The binder covers a helical surface on the small subunit of exodeoxyribonuclease 7 from Syntrophomonadaceae, where hydrophobic side chains lie among acidic and basic ones. All structures and binding effects here come from computation, and experiments might show something different.

Target sequence: MENINFELALKRLEDIVSLIEKGQLDLDESIKLFEEGMKLSVFCQTELEKADNKIKLLLADEETGELKIISQD

Starting binder, an antibody Fv: VH: EVQLQQSGTVLARPGTSVKMSCKASGYTFTDSIYHWVKQRPGQGLEWIGSILPDFGTDNYKQKFKGKAKLTAVTSASTAYMEVNSLTNEDSAVYYCTRRLLYSYPFYWGQGTLVTVSA VL: DIQMTQTTSSLSASLGDRVTIGCRASQDIHSWLNWYQQKPDGAVRLLIYYADSLESGVPSRFSGSGSGTHFSLTISNLEQEDIGTYFCHQVLSLTSTFGSGTKLEIK

Structure prediction before any mutation:
């Protein structure tokens, strides 16, 4: 079983946006893609927030000179 | 491990309805899109429709609109399909499939055989 | 709906052969294409996803290629257990669609 793949989720989200922008979907299709896109967007934001928090911890360590890297996971 | 357990074989009379189930385990139920697929004897795979449980919005191939109804019950981790107004043409194996939202692979249930006869 | 075409409906090959099964989409689906194997008993399993990514547990003699509208599944070093029907499946659109299938037999 493969773990969730951020890169593949981002590609899917990009393609969902493209499908919606083309304007060729009926209402049911558009709503369904929007729902999928919402869940993917939240997932991608969560993964980016995890990466940003790791950078902030590293920056805090550089500023004090004494802090060690602390895993948030 | 991802598992999809489908309900058992159905013998039905013409004009009636059948509701079949697909119980999911192994991953969070709402982090998947559930698809249903029809296969008549000796024929290929025909997509019926799909549902994303969180929102309940279902989507169907045109020929199945009004014929099939998809639902999902999150508390039971189970997706359902009801096929109404059964005829001999509805005799088929019906597969439930599960696409994980944040990864790509599709996983398949074992199929539910529906036989419609007078 | 996006139409998926598998022009070869059945294929007969010998053990050890390399076989290629083609699939064509009626419009650009990028790489949102899966390949499945259906065994004679009806069981279906995923082989390839996203056009060329091998699913966990699938032998490396299976490979996928293509993008856009033309895709292929290649089975190298054909084995007896590879008997079955192979389906392509586009998953770009919500109304996903299957190819008609290619039945593989070992002669």
């Amino acid at each position: 079983m493969e773990n969730i793949n951020f890169e593949l989720a981002l590609k899917r989200l990009e393609d969902i946006v493209s499908l919606i922008e083309k304007g060729q979907l009926d209402l049911d299709e558009s709503i369904k893609l929007f729902e999928e896109g919402m869940k993917l967007s939240v997932f991608c934001q969560t993964e980016l927030e995890k990466a940003d928090n790791k950078i902030k911890l590293l920056l805090a360590d550089e500023e004090t000179g004494e802090l060690k890297i602390i895993s948030q996971d | 491990e991802v598992q999809l357990q489908q309900s058992g074989t159905v013998l039905a009379r013409p004009g009636t309805s059948v509701k079949m189930s697909c119980k999911a385990s192994g991953y969070t139920f709402t982090d998947s899109i559930y698809h249903w697929v029809k296969q008549r004897p000796g024929q290929g795979l025909e997509w019926i429709g799909s549902i994303l449980p969180d929102f309940g919005t279902d989507n169907y191939k045109q020929k199945f609109k009004g014929k099939a109804k998809l639902t999902a019950v999150t508390s039971a981790s189970t997706a359902y399909m009801e096929v109404n107004s059964l005829t001999n043409e509805d005799s088929a194996v019906y597969y439930c499939t599960r696409r994980l939202l944040y990864s790509y692979p599709f996983y398949w249930g074992q199929g539910t055989l529906v036989t419609v006869s007078a | 709906d996006i139409q998926m075409t598998q022009t070869t409906s059945s294929l007969s090959a010998s053990l050890g052969d390399r076989v290629t099964i083609g699939c064509r989409a009626s419009q650009d689906i990028h790489s949102w294409l899966n390949w499945y194997q259906q065994k004679p008993d009806g069981a279906v399993r995923l082989l390839i996803y996203y056009a060329d990514s091998l699913e966990s547990g699938v032998p490396s003699r299976f490979s996928g290629s293509g993008s856009g509208t033309h895709f292929s599944l290649t089975i190298s070093n054909l084995e007896q257990e590879d008997i079955g029907t192979y389906f392509c499946h586009q998953v770009l659109s919500l109304t996903s669609t299957f190819g008609s299938g290619t039945k593989l037999e070992i002669k």

Residues are numbered sequentially along each chain, not by an antibody scheme. Binder residues are marked heavy-chain or light-chain. Each trial edits the baseline, meaning the best design so far, and is compared with it.

Heavy-chain D54, in CDR-H2, forms a salt bridge with target K39. Is D54G a favourable edit for binding?

Result: It is predicted to be neutral, and the baseline stays. Glycine makes no lasting target contact, while light-chain L94 and T95 gain backbone hydrogen bonds to target E29. The salt bridge may be dispensable, or those bonds may offset its loss.

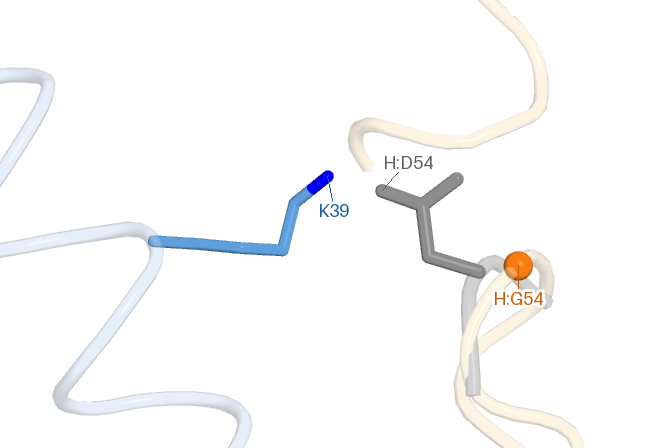
Heavy-chain D54G beside target K39, with the old side chain gray, the new one orange and the target blue. The close-ups each come from a single predicted structure, whose polar contacts are dashed; the text goes by what most predictions agree on, which may be fewer bonds.

Light-chain Y50, in CDR-L2, rests against target L8 and K11. Does Y50F strengthen binding?

Result: No, predicted binding stays about the same, and the edit is not kept. Phenylalanine touches the same residues, suggesting that the tyrosine hydroxyl adds little.

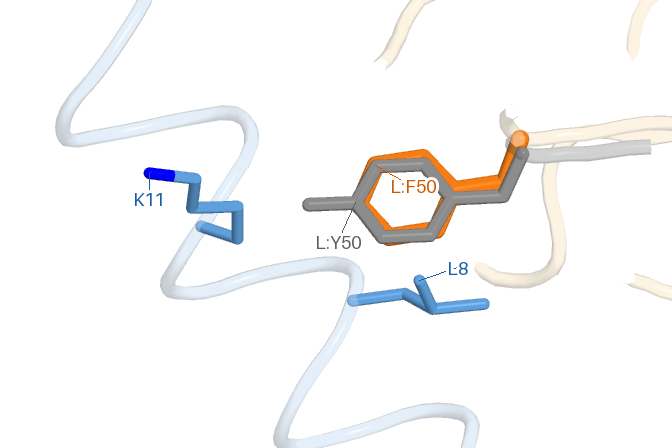
Light-chain Y50F with target L8 and K11.

Heavy-chain T57, in CDR-H2, touches target E35 and hydrogen-bonds to it. Does the T57I variant outperform the baseline?

Result: No, they are predicted to perform alike, so threonine stays. Isoleucine loses the hydrogen bond but lies against target K32 and E35, possibly an even exchange. Light-chain L94 trades its packing against target E29 for a backbone hydrogen bond.

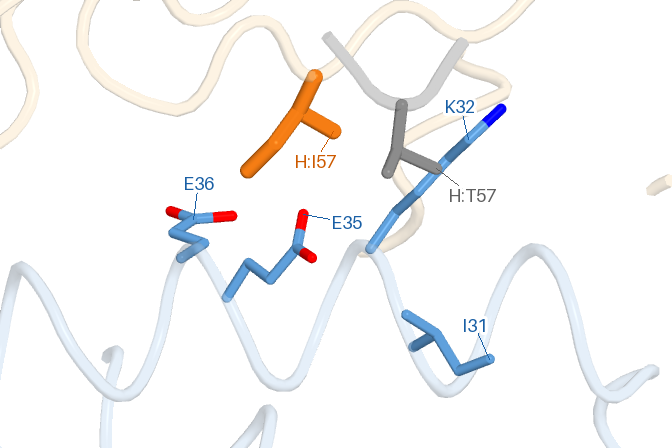
Heavy-chain T57I with target I31, K32, E35 and E36.

Light-chain S56, in CDR-L2, has no consistent contact with the target. Would you call S56V a favourable edit?

Result: Its computed effect is neither favourable nor harmful, and it is set aside. Valine also fails to engage the target, so its hydrophobic surface probably has nothing to bury against.

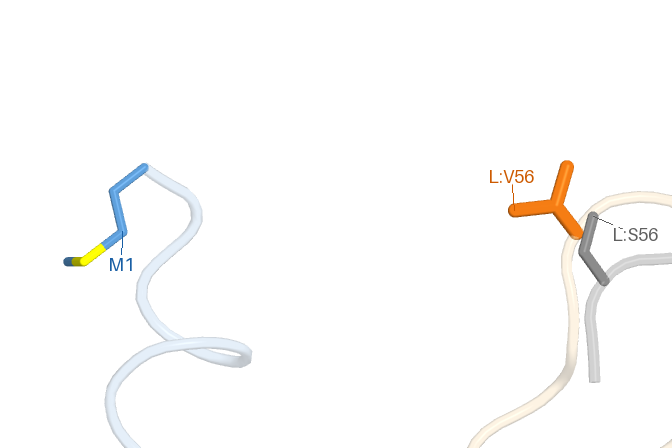
Light-chain S56V with target M1.

Heavy-chain F55, in CDR-H2, lies against target E35 and K39. Does F55I make binding stronger?

Result: No, modelled binding is about the same, and phenylalanine stays. Isoleucine keeps the contact with target E35 but not K39, so an aromatic ring appears optional here.

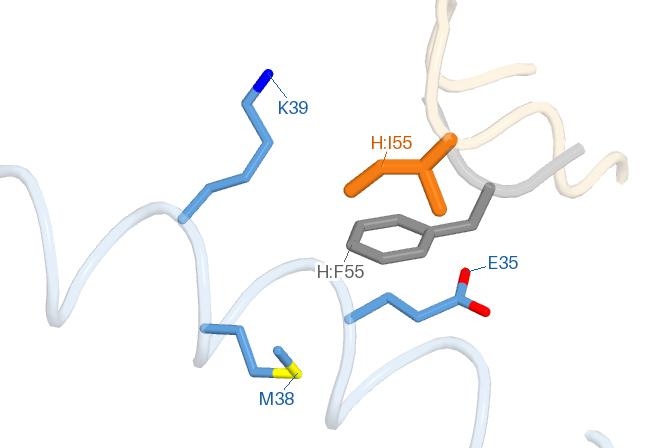
Heavy-chain F55I with target E35, M38 and K39.

Light-chain S53, in CDR-L2, makes no lasting target contact. Does the S53K variant bind better than the baseline?

Result: Yes, it is predicted to outperform the baseline and replaces it. Lysine reaches target I4 and L8, while light-chain Y50 loses contact with target K11. Both new partners are hydrophobic, so the gain plausibly comes from lysine's long hydrocarbon stem.

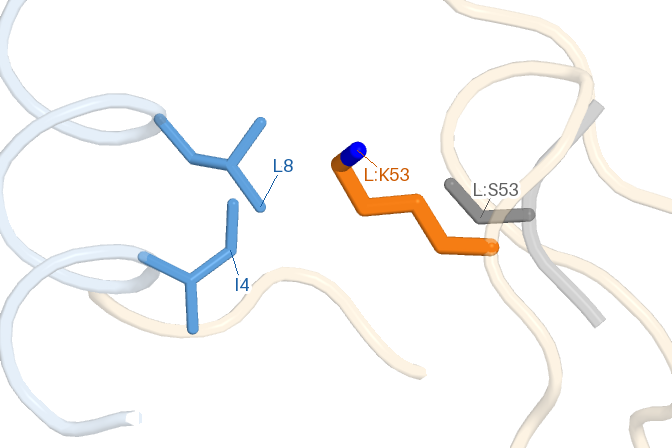
Light-chain S53K with target I4 and L8.

Light-chain V91, in CDR-L3, makes a backbone hydrogen bond to target R12. Is V91T favourable for binding?

Result: The prediction is neutral, and valine stays. Threonine has a similar branched shape and keeps the bond, as is reasonable for a backbone interaction. Elsewhere, heavy-chain F55 loses a contact with target M38.

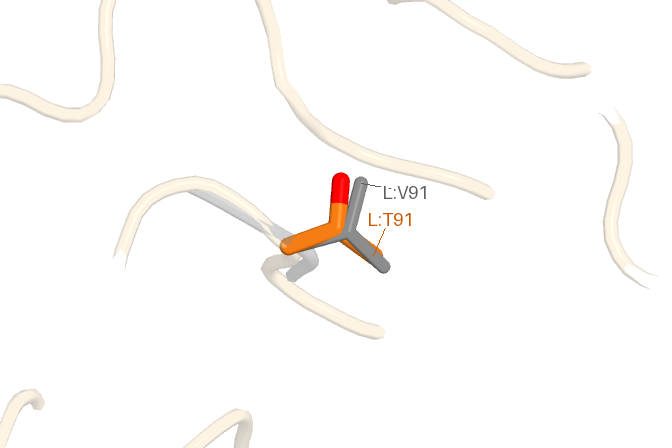
Light-chain V91T, with no target residue near enough to draw.

Heavy-chain L52, in CDR-H2, sits against target E35 and K39. Does L52W strengthen binding?

Result: Yes, predicted binding strengthens, and the edit joins light-chain S53K in the baseline. Tryptophan spans target E35, E36 and K39, and light-chain W32 picks up packing against target D15. Heavy-chain T30 and D31 lose their respective backbone hydrogen bond and salt bridge to target K39, and heavy-chain I33 leaves target E36. A broad ring covering the carbon stems of charged residues may outweigh those losses.

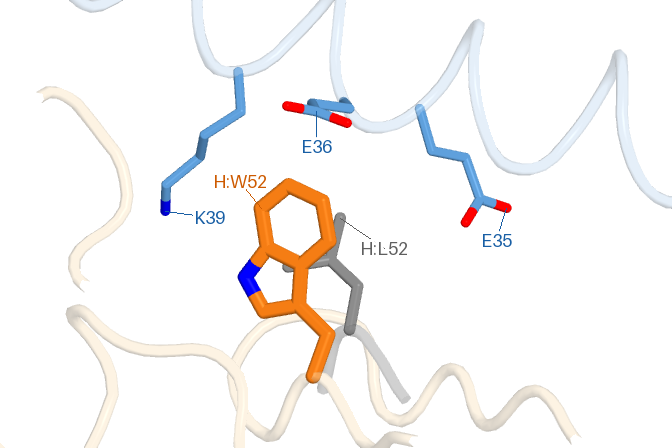
Heavy-chain L52W with target E35, E36 and K39.

Heavy-chain D58, in CDR-H2, has a backbone hydrogen bond to target K32. Does the D58V variant outperform the baseline?

Result: No, their computed binding is alike, and aspartate stays. The backbone bond survives, and light-chain K53 gains contact with target L8. The negative charge seems to contribute little here.

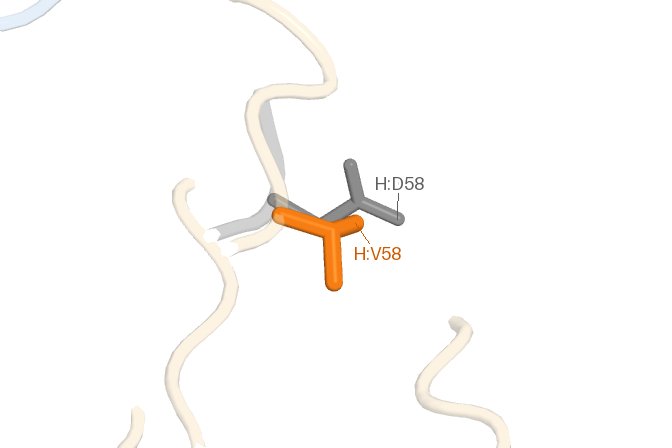
Heavy-chain D58V, with no target residue close enough to show.

Light-chain Y50 contacts target L8 and K11 in the current baseline. Could you say whether Y50R is a favourable edit?

Result: It is predicted to be unfavourable and is discarded. Arginine touches target L8 but not K11. Light-chain K53 loses target I4, although light-chain T95 gains a hydrogen bond to target E29. Since phenylalanine is tolerated here, the likely cost is losing the aromatic ring, placing a positive charge near target K11, or both.

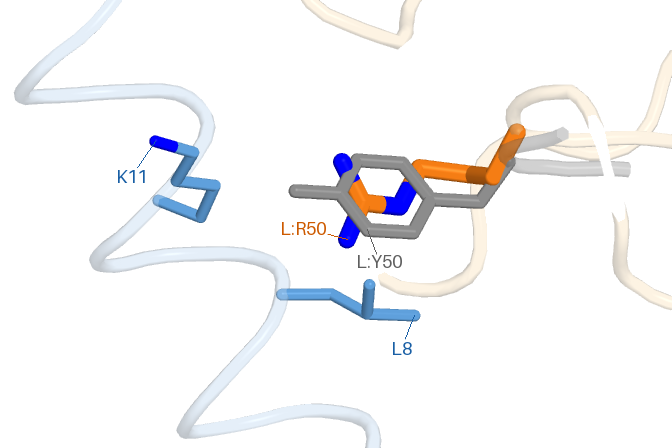
Light-chain Y50R with target L8 and K11.

Light-chain H30, in CDR-L1, leans on target D15. Does H30K tighten binding?

Result: No, binding is expected to stay about the same, and histidine remains. Lysine touches target D15 without forming a salt bridge, and light-chain K53 gains contact with target L8. Neighbouring opposite charges do not necessarily pair.

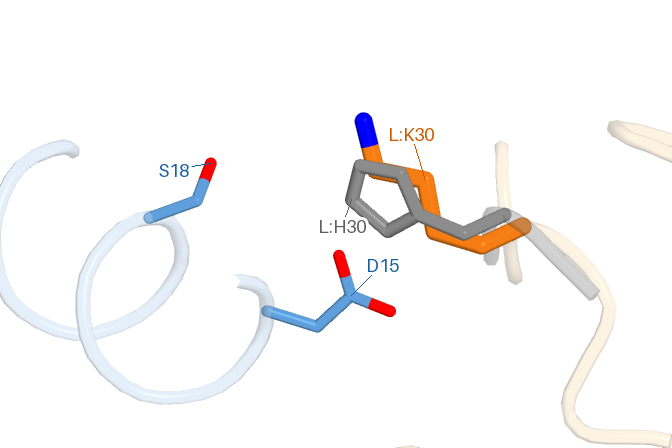
Light-chain H30K with target D15 and S18.

Heavy-chain L100, in CDR-H3, has no persistent contact with the target. Does the L100G variant outperform the baseline?

Result: Yes, it is predicted to bind better and becomes the baseline. Glycine makes no persistent contact either, but neighbouring heavy-chain L101 now meets target E36. Removing bulk or freeing the backbone may help the loop settle, though the contacts alone do not establish why.

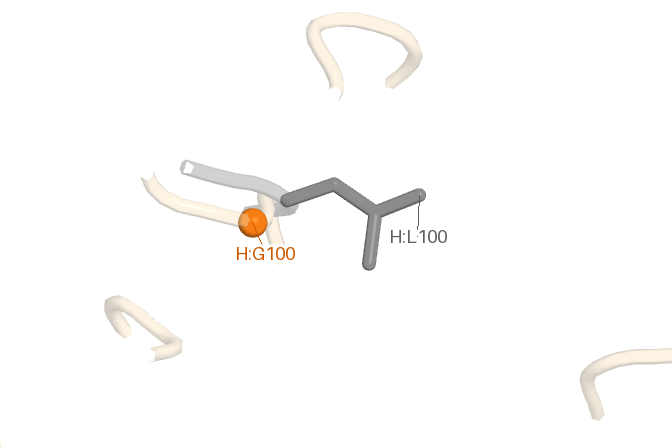
Heavy-chain L100G, with no target residue within drawing range.

Light-chain D52, in CDR-L2, does not reliably touch the target. Is D52S a favourable edit?

Result: It is modelled as neutral and is not carried forward. Serine likewise stays out of contact. Heavy-chain L101 loses its packing against target E36 and K39 at no evident cost, which cautions against crediting the previous gain to that packing alone.

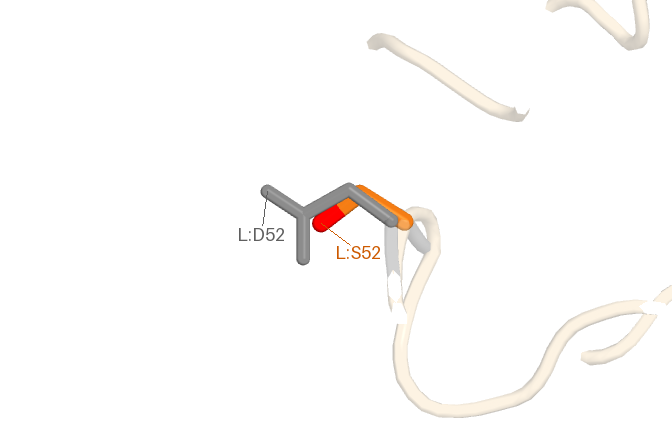
Light-chain D52S, with no target residue near enough to appear.

Heavy-chain S103, in CDR-H3, only grazes target N5. Does S103D strengthen binding?

Result: No, predicted binding is much the same, and serine stays. Aspartate also just brushes target N5, probably too lightly for the added charge to matter.

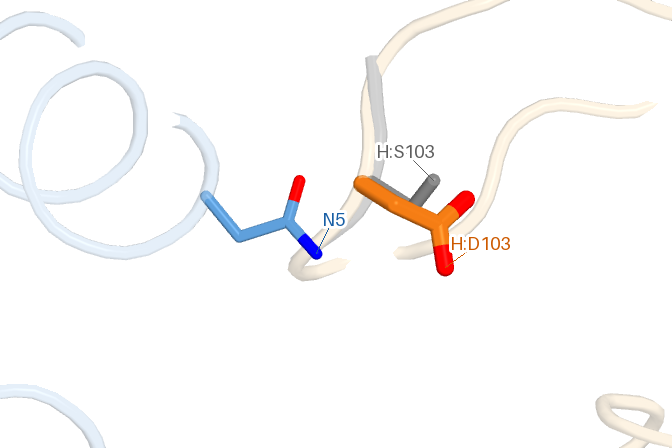
Heavy-chain S103D with target N5.

Light-chain H30 still rests against target D15. Does the H30R variant bind better than the baseline?

Result: No, they are predicted to perform alike, and the baseline holds. Arginine keeps the packing, forms a salt bridge with target D15 and hydrogen-bonds to target S18. Meanwhile, heavy-chain F55 loses target E35 and heavy-chain L101 loses target K39. Those losses, or the cost of stripping water from charged groups, may cancel the new bonds.

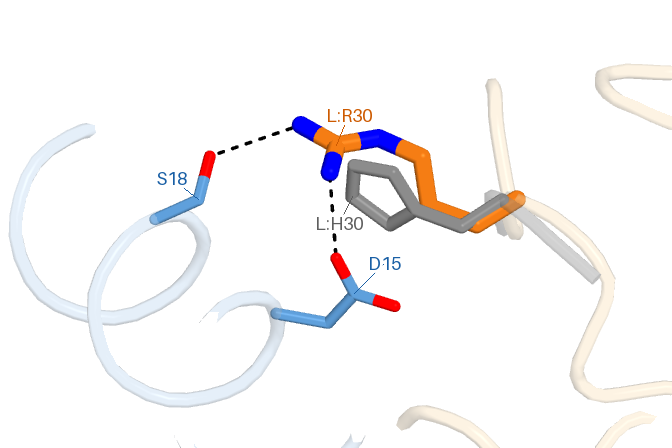
Light-chain H30R with target D15 and S18.

Light-chain L94, in CDR-L3, nestles against target E29, K32 and L33. Would L94I be favourable for binding?

Result: The computed effect is neutral, so leucine stays. Isoleucine meets the same residues, suggesting that this patch accepts either shape. Heavy-chain N59 gains a hydrogen bond to target K32, while heavy-chain L101 loses target E36 and K39.

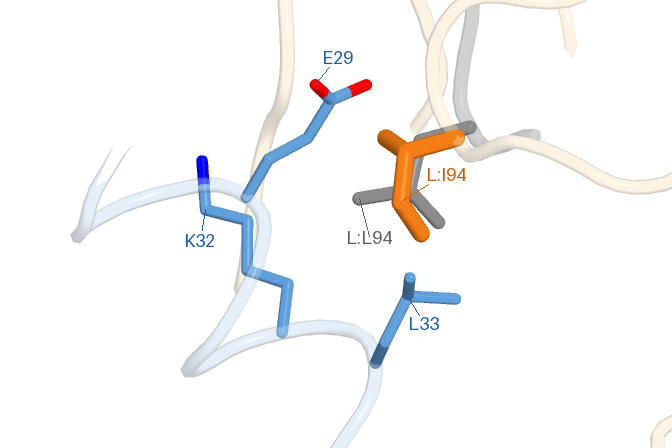
Light-chain L94I with target E29, K32 and L33.

Heavy-chain Y102, in CDR-H3, lies across target K39, L40 and F43. Does Y102L strengthen binding?

Result: No, predicted binding gets far weaker, and tyrosine stays. Leucine retains only target F43. Heavy-chain L101 shifts from target E36 to L40, heavy-chain Y104 loses target A9, and heavy-chain N59 gains a hydrogen bond to target K32. The long, flat tyrosine probably covers this largely hydrophobic patch in a way leucine cannot.

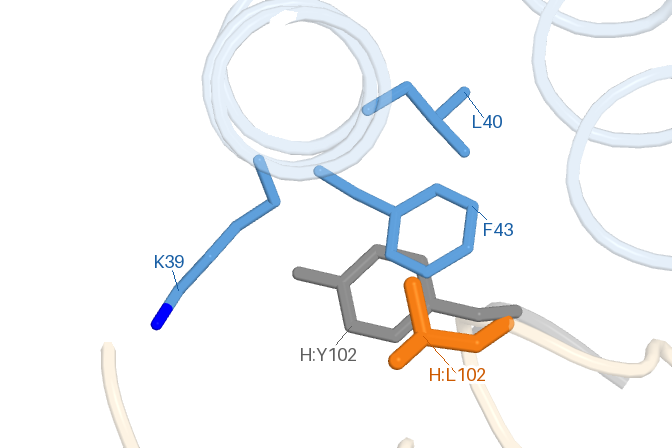
Heavy-chain Y102L with target K39, L40 and F43.

The best design carries light-chain S53K with heavy-chain L52W and L100G. It is predicted to bind far better than the starting design, with moderate confidence in the modelled interface.

Final sequence: VH: EVQLQQSGTVLARPGTSVKMSCKASGYTFTDSIYHWVKQRPGQGLEWIGSIWPDFGTDNYKQKFKGKAKLTAVTSASTAYMEVNSLTNEDSAVYYCTRRGLYSYPFYWGQGTLVTVSA VL: DIQMTQTTSSLSASLGDRVTIGCRASQDIHSWLNWYQQKPDGAVRLLIYYADKLESGVPSRFSGSGSGTHFSLTISNLEQEDIGTYFCHQVLSLTSTFGSGTKLEIK

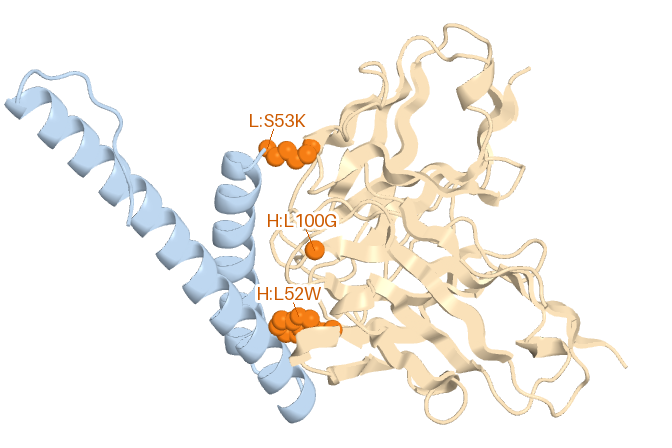
The whole final complex, with the target pale blue, the binder pale orange and the side chains that differ from the start as orange spheres.

Against this target, the predictions favour broad side chains that cover the helices. The clearest cases are heavy-chain W52 over target E35, E36 and K39, and heavy-chain Y102 over target K39, L40 and F43. Near target L8, they favour tyrosine or phenylalanine at light-chain position 50. They also prefer lysine to serine at light-chain position 53, although its contacts come and go and are not a steady part of the final interface. At heavy-chain position 100 they prefer glycine to leucine, perhaps for the sake of loop shape.

The modelled interface also rests on residues that no trial edits, so their preferences are unknown. Light-chain W32 covers target L8, K11, R12 and D15, heavy-chain Y104 covers target L8, A9 and R12, and heavy-chain R99 forms a salt bridge with target E36 despite lying near the like charge of target R12. Light-chain positions 91 and 92 make backbone hydrogen bonds to target R12, and heavy-chain position 58 makes one to target K32. Light-chain position 94 accepts leucine or isoleucine against target E29, K32 and L33.

The predictions give no clear reward for adding positive charge at light-chain position 30, even when a salt bridge forms. They argue against arginine at light-chain position 50 and, most strongly, against trading the ring of heavy-chain Y102 for leucine.